Interviewer: The target is a DUF2809 domain-containing protein: MNRVALGFVLAMAYNSSILIFSKGLSGNLGAIDPLFSPNGCIGVLLWGLAYLALARSYADAPAVALVFALEKLFYGCHWLLWLKDHGGQLAEIRAADPLAGFFYSTYGSGDLVFMVFFGWVAWQHRHPKQANTSS

The starting nanobody, numbered sequentially, is: EVQLVESGGGLVQPGGSLRLSCAASGYIDDKNILGWYRQAPGKGREFVAAIISPDLTLYADSVKGRFTISRDNSKNTVYLQMNSLRAEDTAVYYCAARKNYIFSETYWGQGTQVTVSS

In silico complex, binder last:
Amino acid sequence: MNRVALGFVLAMAYNSSILIFSKGLSGNLGAIDPLFSPNGCIGVLLWGLAYLALARSYADAPAVALVFALEKLFYGCHWLLWLKDHGGQLAEIRAADPLAGFFYSTYGSGDLVFMVFFGWVAWQHRHPKQANTSS
Amino acid sequence: EVQLVESGGGLVQPGGSLRLSCAASGYIDDKNILGWYRQAPGKGREFVAAIISPDLTLYADSVKGRFTISRDNSKNTVYLQMNSLRAEDTAVYYCAARKNYIFSETYWGQGTQVTVSS
Repeated sequence: MNRVALGFVLAMAYNSSILIFSKGLSGNLGAIDPLFSPNGCIGVLLWGLAYLALARSYADAPAVALVFALEKLFYGCHWLLWLKDHGGQLAEIRAADPLAGFFYSTYGSGDLVFMVFFGWVAWQHRHPKQANTSS
Repeated sequence: EVQLVESGGGLVQPGGSLRLSCAASGYIDDKNILGWYRQAPGKGREFVAAIISPDLTLYADSVKGRFTISRDNSKNTVYLQMNSLRAEDTAVYYCAARKNYIFSETYWGQGTQVTVSS
């Protein structure tokens, strides 16, 4: 498995960790921010499956990698806005639910890292390969 | 600036109830995080309960189902209703207020003693 494919698999693994932080989709995260309701967490898992599905074909579908970068940008920006408007809550969240507290302290930073990765993939493959097709 | 004054502590038997009050001198709006912490002798200060938004309250696992935090905006007061008290609830209870942004400073009350003993 090449390094880029590994990056897609790592992104899938990153999204899958929401099963741990949500305590098996218990609704604990959604009580704090509705974006991470059980349904929202299922959406995060589905995005992870999409990353895995592209892990061996990213060179042929740079527009899809760009969509993944935009998706990660959305979550990263949402997280930064949440920190601005609600970040004072983190001390109490960590005290009441340490897993949720860790999640809300960090999730967007990982999403921003993968946004850069997916954007780089999309950029590196933005030009179609020149075909050796005879007319 | 907010100043916080706790009251309502005292001596109570196990299984009993107390209601702590925290009066604020100064403006408290819905954006302030209001909470209660406690410190037993020889231990660090531990989280008890907080109102982190109008729709969300949090409780430490050790007090869930027994304690209820609430606020009365007309009296500028935060309450902690403590039911089914246990000896391990014995501590000085502190009211806390903080603004709802990261790295905000916490304003503390002076504390009120709660003793649960036969």

Designer: All structures and binding effects here are predicted rather than measured.

Interviewer: What does N32T+L56V+I102L do to the binder?

Designer: It is expected to enhance affinity and becomes the working design. Leu102 rests against target Gly87, as isoleucine did. Val56 only grazes target Ala31, where leucine met Ala31 and Ile32, and binder position 32 has no lasting contact either way. These contacts don't explain the gain.

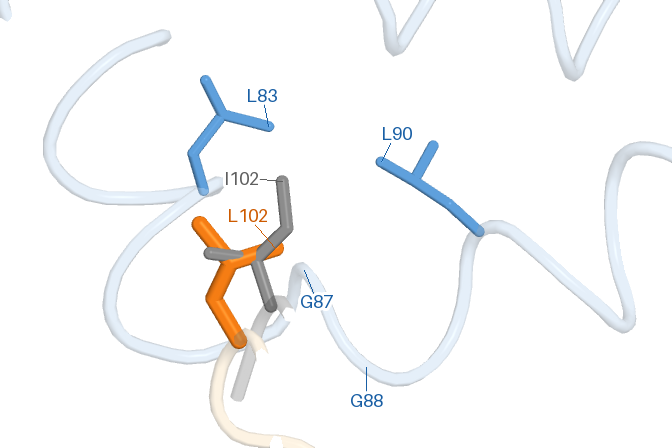
I102L near target Leu83, Gly87, Gly88 and Leu90, with the old side chain gray, the new orange and target residues blue. The close-ups each come from a single predicted structure, whose polar contacts are dashed; the text counts only contacts that most of the models share.

Interviewer: And I52S+R98S+N100Q?

Designer: The modelled interface deteriorates sharply, with no reliable binding pose. Serine cannot reproduce Arg98's salt bridge to target Glu92, and offers less surface than Ile52 laid against target Gln89 and Glu92. Either loss could matter, as could the change at 100.

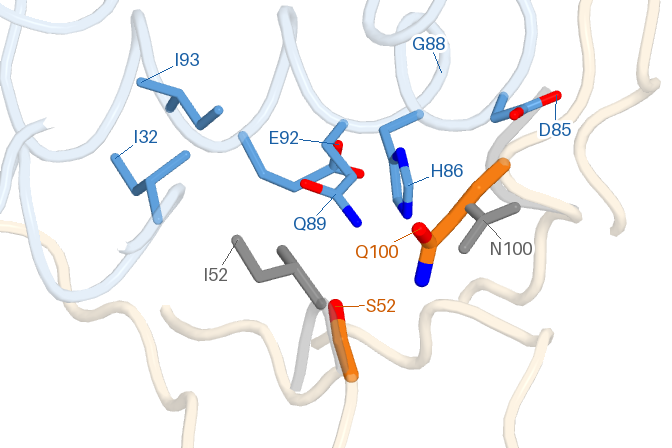
N100Q and I52S, overlaid on the earlier pose, near target His86, Gln89 and Glu92.

Interviewer: What about I33T+N100D?

Designer: The modelled interface improves, and both mutations carry forward. Ile33 simply leaned on target Gly88, Gln89 and Glu92; the smaller, polar Thr33 hydrogen-bonds to that glutamine. Asp100 also bonds to it, keeping the backbone bonds to target Gly87 and Gly88. Binder Leu102 gains a backbone bond to target Lys84, while binder Ile52 leaves Glu92. Polar partners seem to suit the glutamine's amide.

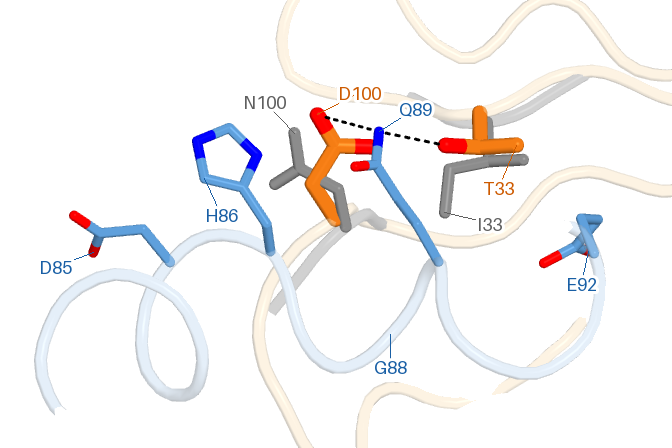
N100D and I33T near target Gly88, Gln89 and Glu92.

Interviewer: How does T33N+L102N fare?

Designer: It is expected to reduce affinity greatly. Asn33 bonds to target Glu92 instead of Gln89, and binder Tyr37 loses its bond to that glutamate, perhaps through competition. Asn102 loses the backbone bond to target Lys84 and only skims Gly87, which also loses its bond to binder Asp100.

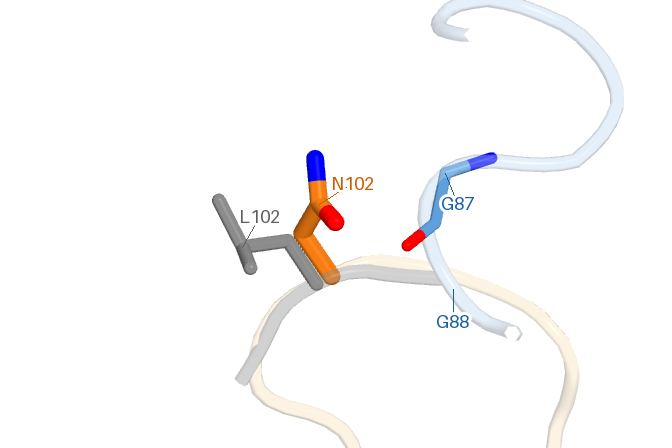
L102N near target Gly87 and Gly88, with the old binder overlaid on the new pose.

Interviewer: What happens with S53A+D100N+S104A?

Designer: The modelled interface improves, making this the working design. Asn100 keeps aspartate's contacts, so they apparently need no negative charge. Neither alanine touches the target steadily, and of the serines only Ser104 brushed target Gly88. The contacts leave the gain unexplained.

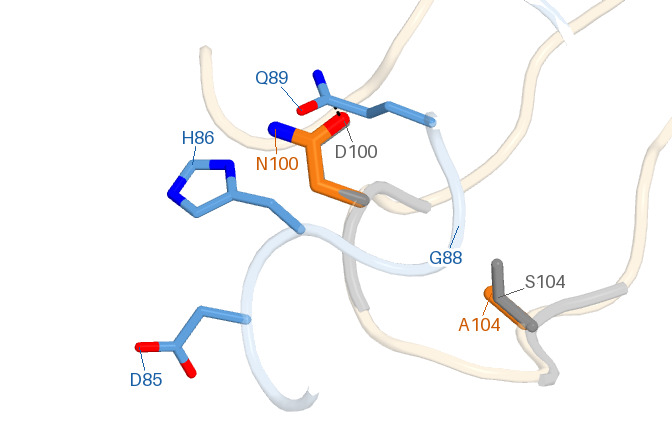
D100N and S104A near target Asp85, His86, Gly88 and Gln89.

Interviewer: And Y59H+N100Q+L102Y?

Designer: A large reduction in affinity is expected. The longer Gln100 bonds to target Asp85 and His86 but gives up hydrogen bonds to Gly87 and Gln89. Tyr102 loses the backbone bond to target Lys84, while His59 grazes target Ala96 as tyrosine did. Larger side chains may displace the binder's CDR3 loop.

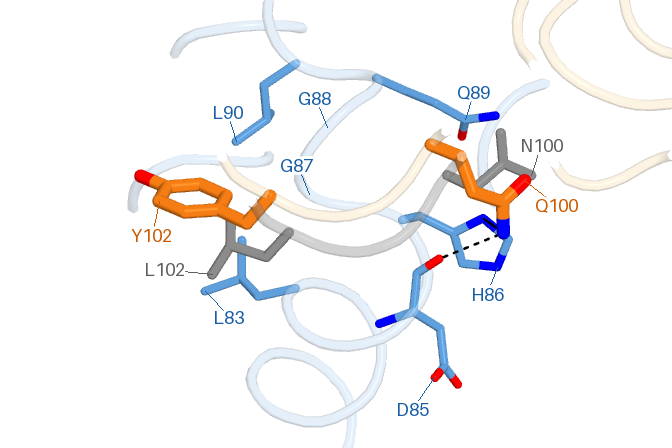
N100Q and L102Y near target Asp85, His86, Gly87 and Gln89.

Interviewer: What does N100S+L102I give?

Designer: The modelled interface deteriorates. Ile102 preserves leucine's contacts, but Ser100 hydrogen-bonds to the backbone of target Asp85 instead of to Gln89, and binder Arg98 no longer nestles against target Gly88. Serine may be too short to replace asparagine, though this variant doesn't isolate it.

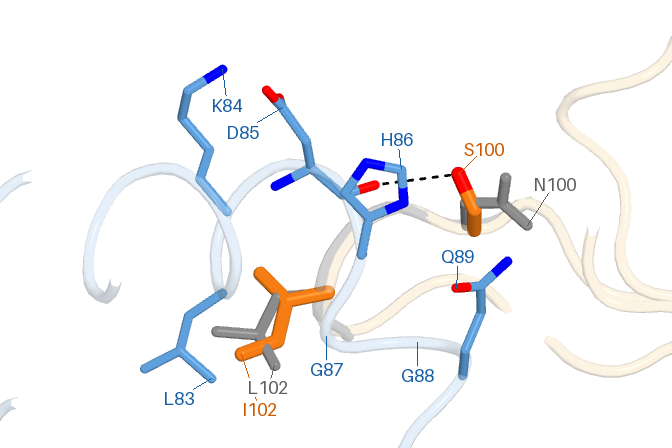
N100S and L102I near target Lys84, Asp85, Gly87 and Gln89.

Interviewer: How about L58T+Y59A in CDR2?

Designer: That pair is expected to reduce affinity. Leu58 spans Glu92, Ile93 and Ala96 on a target helix, whereas Thr58 reaches only the alanine. Binder position 59 stays marginal, so lost hydrophobic coverage at 58 is the likelier cause.

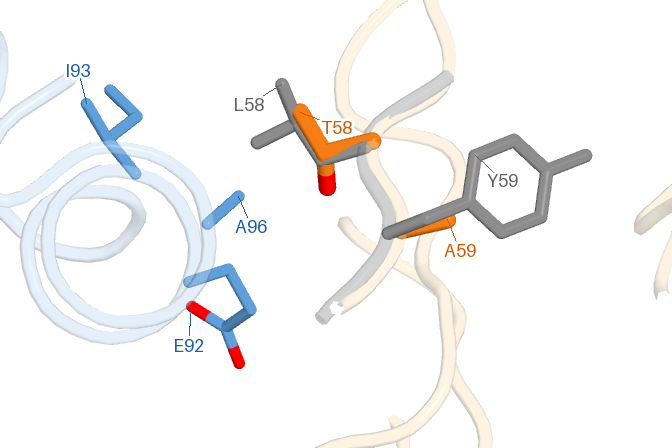
L58T and Y59A near target Glu92, Ile93 and Ala96.

Interviewer: And L58D+Y59P+Y101R?

Designer: The modelled interface deteriorates severely, leaving no trustworthy pose. Asp58 would replace leucine's hydrophobic contact with a negative charge beside target Glu92. Proline may distort the binder's backbone, and Arg101 may unsettle the backbone bonds Tyr101 makes to target Asp85 and Gly88.

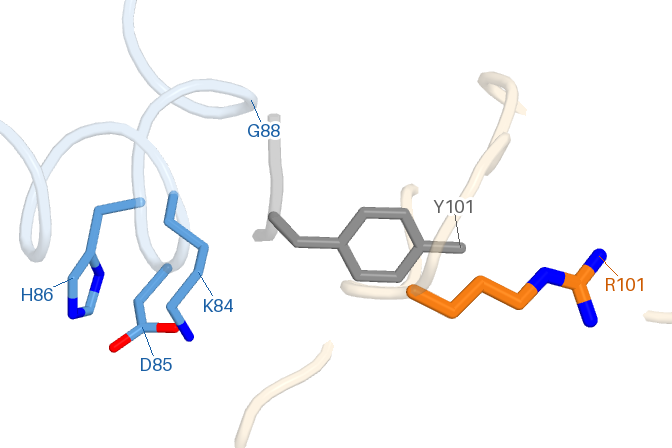
Y101R, overlaid on the earlier pose, near target Lys84, Asp85, His86 and Gly88.

Interviewer: What comes of V56F+R98E+Y101N?

Designer: It is expected to reduce affinity drastically, and no dependable pose emerges. Glu98 would turn the salt bridge with target Glu92 into repulsion. Phe56 also adds bulk by target Ala31 and Asn101 removes an aromatic ring, so the cause may be shared.

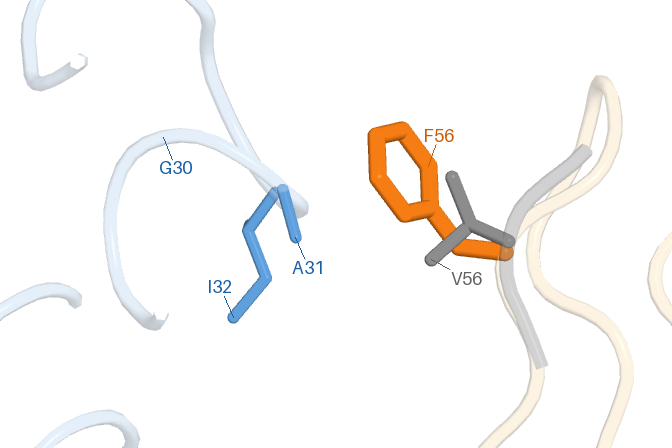
V56F, overlaid on the earlier pose, near target Gly30, Ala31 and Ile32.

Interviewer: And T33H+V56Y+R98N?

Designer: Again the modelled interface deteriorates badly, and the binder's placement is uncertain. Neutral Asn98 cannot form the salt bridge, while rings replacing Thr33 and Val56 might crowd target Gln89 and Ala31.

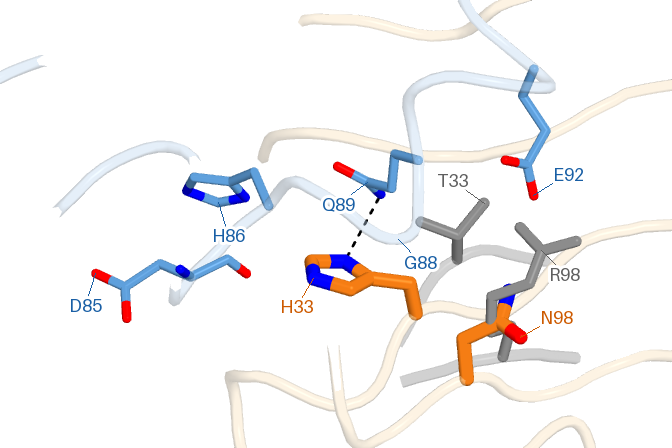
T33H and R98N near target Gly88, Gln89 and Glu92.

Interviewer: What about Y101W+L102S?

Designer: Greatly reduced affinity is expected, without a credible pose. Tyr101 and Leu102 pair their backbones with target Lys84, Asp85 and Gly88. Such bonds need no particular side chain in principle, but the originals may hold the loop in shape, with leucine covering target Gly87.

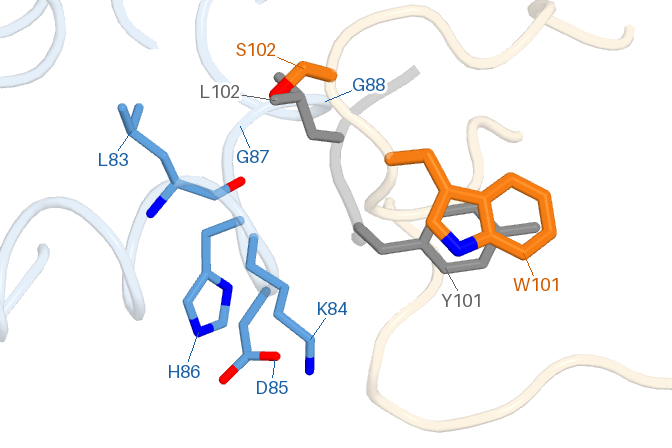
Y101W and L102S near target Lys84, Asp85, Gly87 and Gly88.

Interviewer: How does L58S+Y59Q+L102M do?

Designer: The modelled interface deteriorates markedly. Met102 adds contact with target Leu83, but Ser58 abandons target Glu92 and Ile93, and binder Tyr101 loses its backbone bond to target Gly88. Gln59 remains peripheral. The added contact apparently cannot offset the losses.

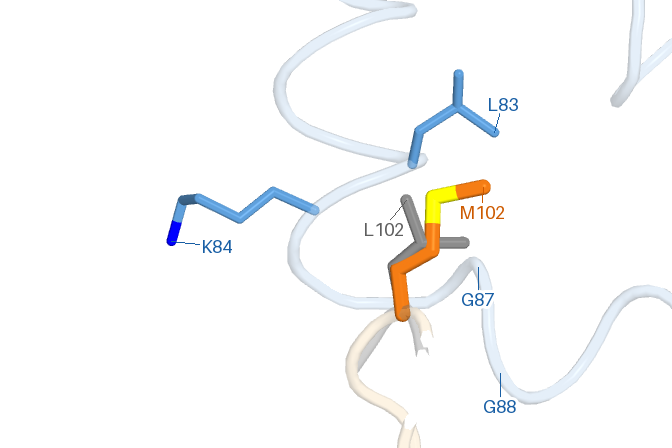
L102M near target Leu83, Lys84, Gly87 and Gly88.

Interviewer: And V56T+L58N?

Designer: This variant is expected to reduce affinity steeply, with no convincing pose. Both mutations put polar groups where hydrocarbon met target Ala31, Ile93 and Ala96, whose side chains offer no hydrogen-bond partners. That mismatch is a plausible cause.

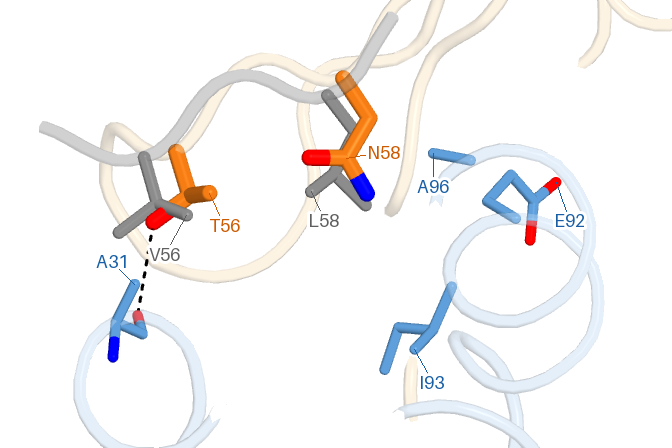
L58N and V56T near target Ala31, Glu92, Ile93 and Ala96.

Interviewer: What does L58E+Y101D do?

Designer: The modelled interface deteriorates heavily, and the binder cannot be placed reliably. Acids replacing Leu58 and Tyr101 would lie near target Glu92 and Asp85, probably adding repulsion to the loss of nonpolar surface.

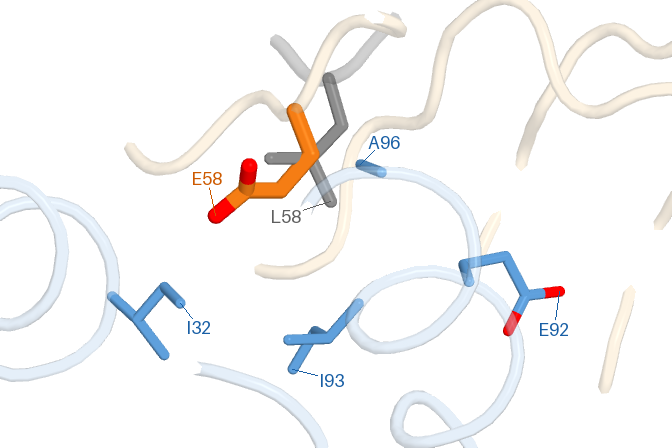
L58E near target Ile32, Glu92, Ile93 and Ala96.

Interviewer: And N100R+L102F?

Designer: It is expected to reduce affinity substantially. Arg100 spreads onto target Asp85 and His86, and Phe102 reaches target Leu83 and Leu90. Yet these positions lose their hydrogen bonds to target Gln89 and Lys84, and binder Tyr101 loses its bond to target Gly88. Extra bulk seems to cost the loop its alignment.

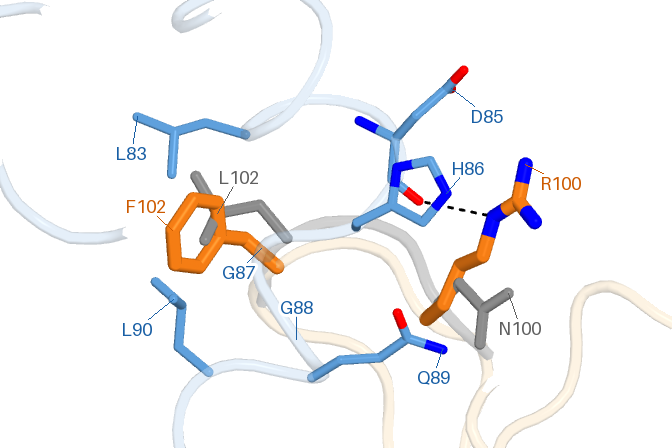
N100R and L102F near target Leu83, Asp85, His86, Gln89 and Leu90.

Interviewer: Which design is best overall?

Designer: The working design carrying N32T+I33T+S53A+L56V+I102L+S104A, with position 100 back to asparagine. Its interface is confidently modelled, and it is expected to enhance affinity greatly over the start: EVQLVESGGGLVQPGGSLRLSCAASGYIDDKTTLGWYRQAPGKGREFVAAIIAPDVTLYADSVKGRFTISRDNSKNTVYLQMNSLRAEDTAVYYCAARKNYLFAETYWGQGTQVTVSS

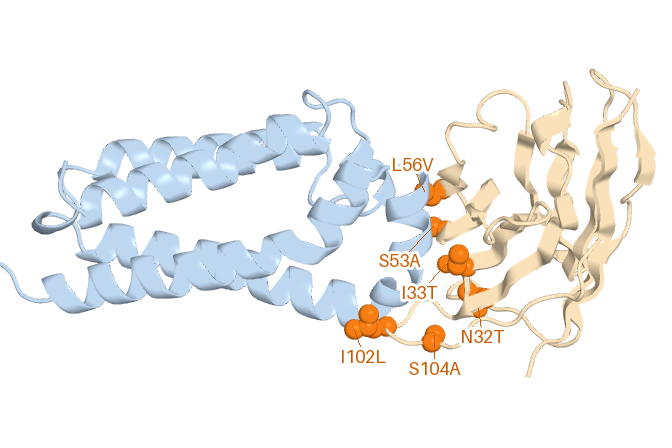
The final complex, target pale blue and binder pale orange, with side chains that differ from the start as orange spheres.

Interviewer: What does this target want from a binder?

Designer: Mutations always come in groups here, so individual preferences are inferences. Around target Glu92, the predictions favor a salt bridge from binder Arg98 and a hydrogen bond from Tyr37. They favor hydrophobic binder residues Phe47, Ala50 and Leu58 along the same target helix, with Val56 beside target Ala31. Target Gln89 suits compact polar partners, the binder's Thr33 and Asn100.

In CDR3, they favor Asn100, Tyr101 and Leu102, whose backbones bond to target Lys84, Asp85, Gly87 and Gly88. They disfavor replacing binder Arg98, putting polar or acidic side chains at 58, and enlarging 100 and 102 at the expense of those backbone bonds.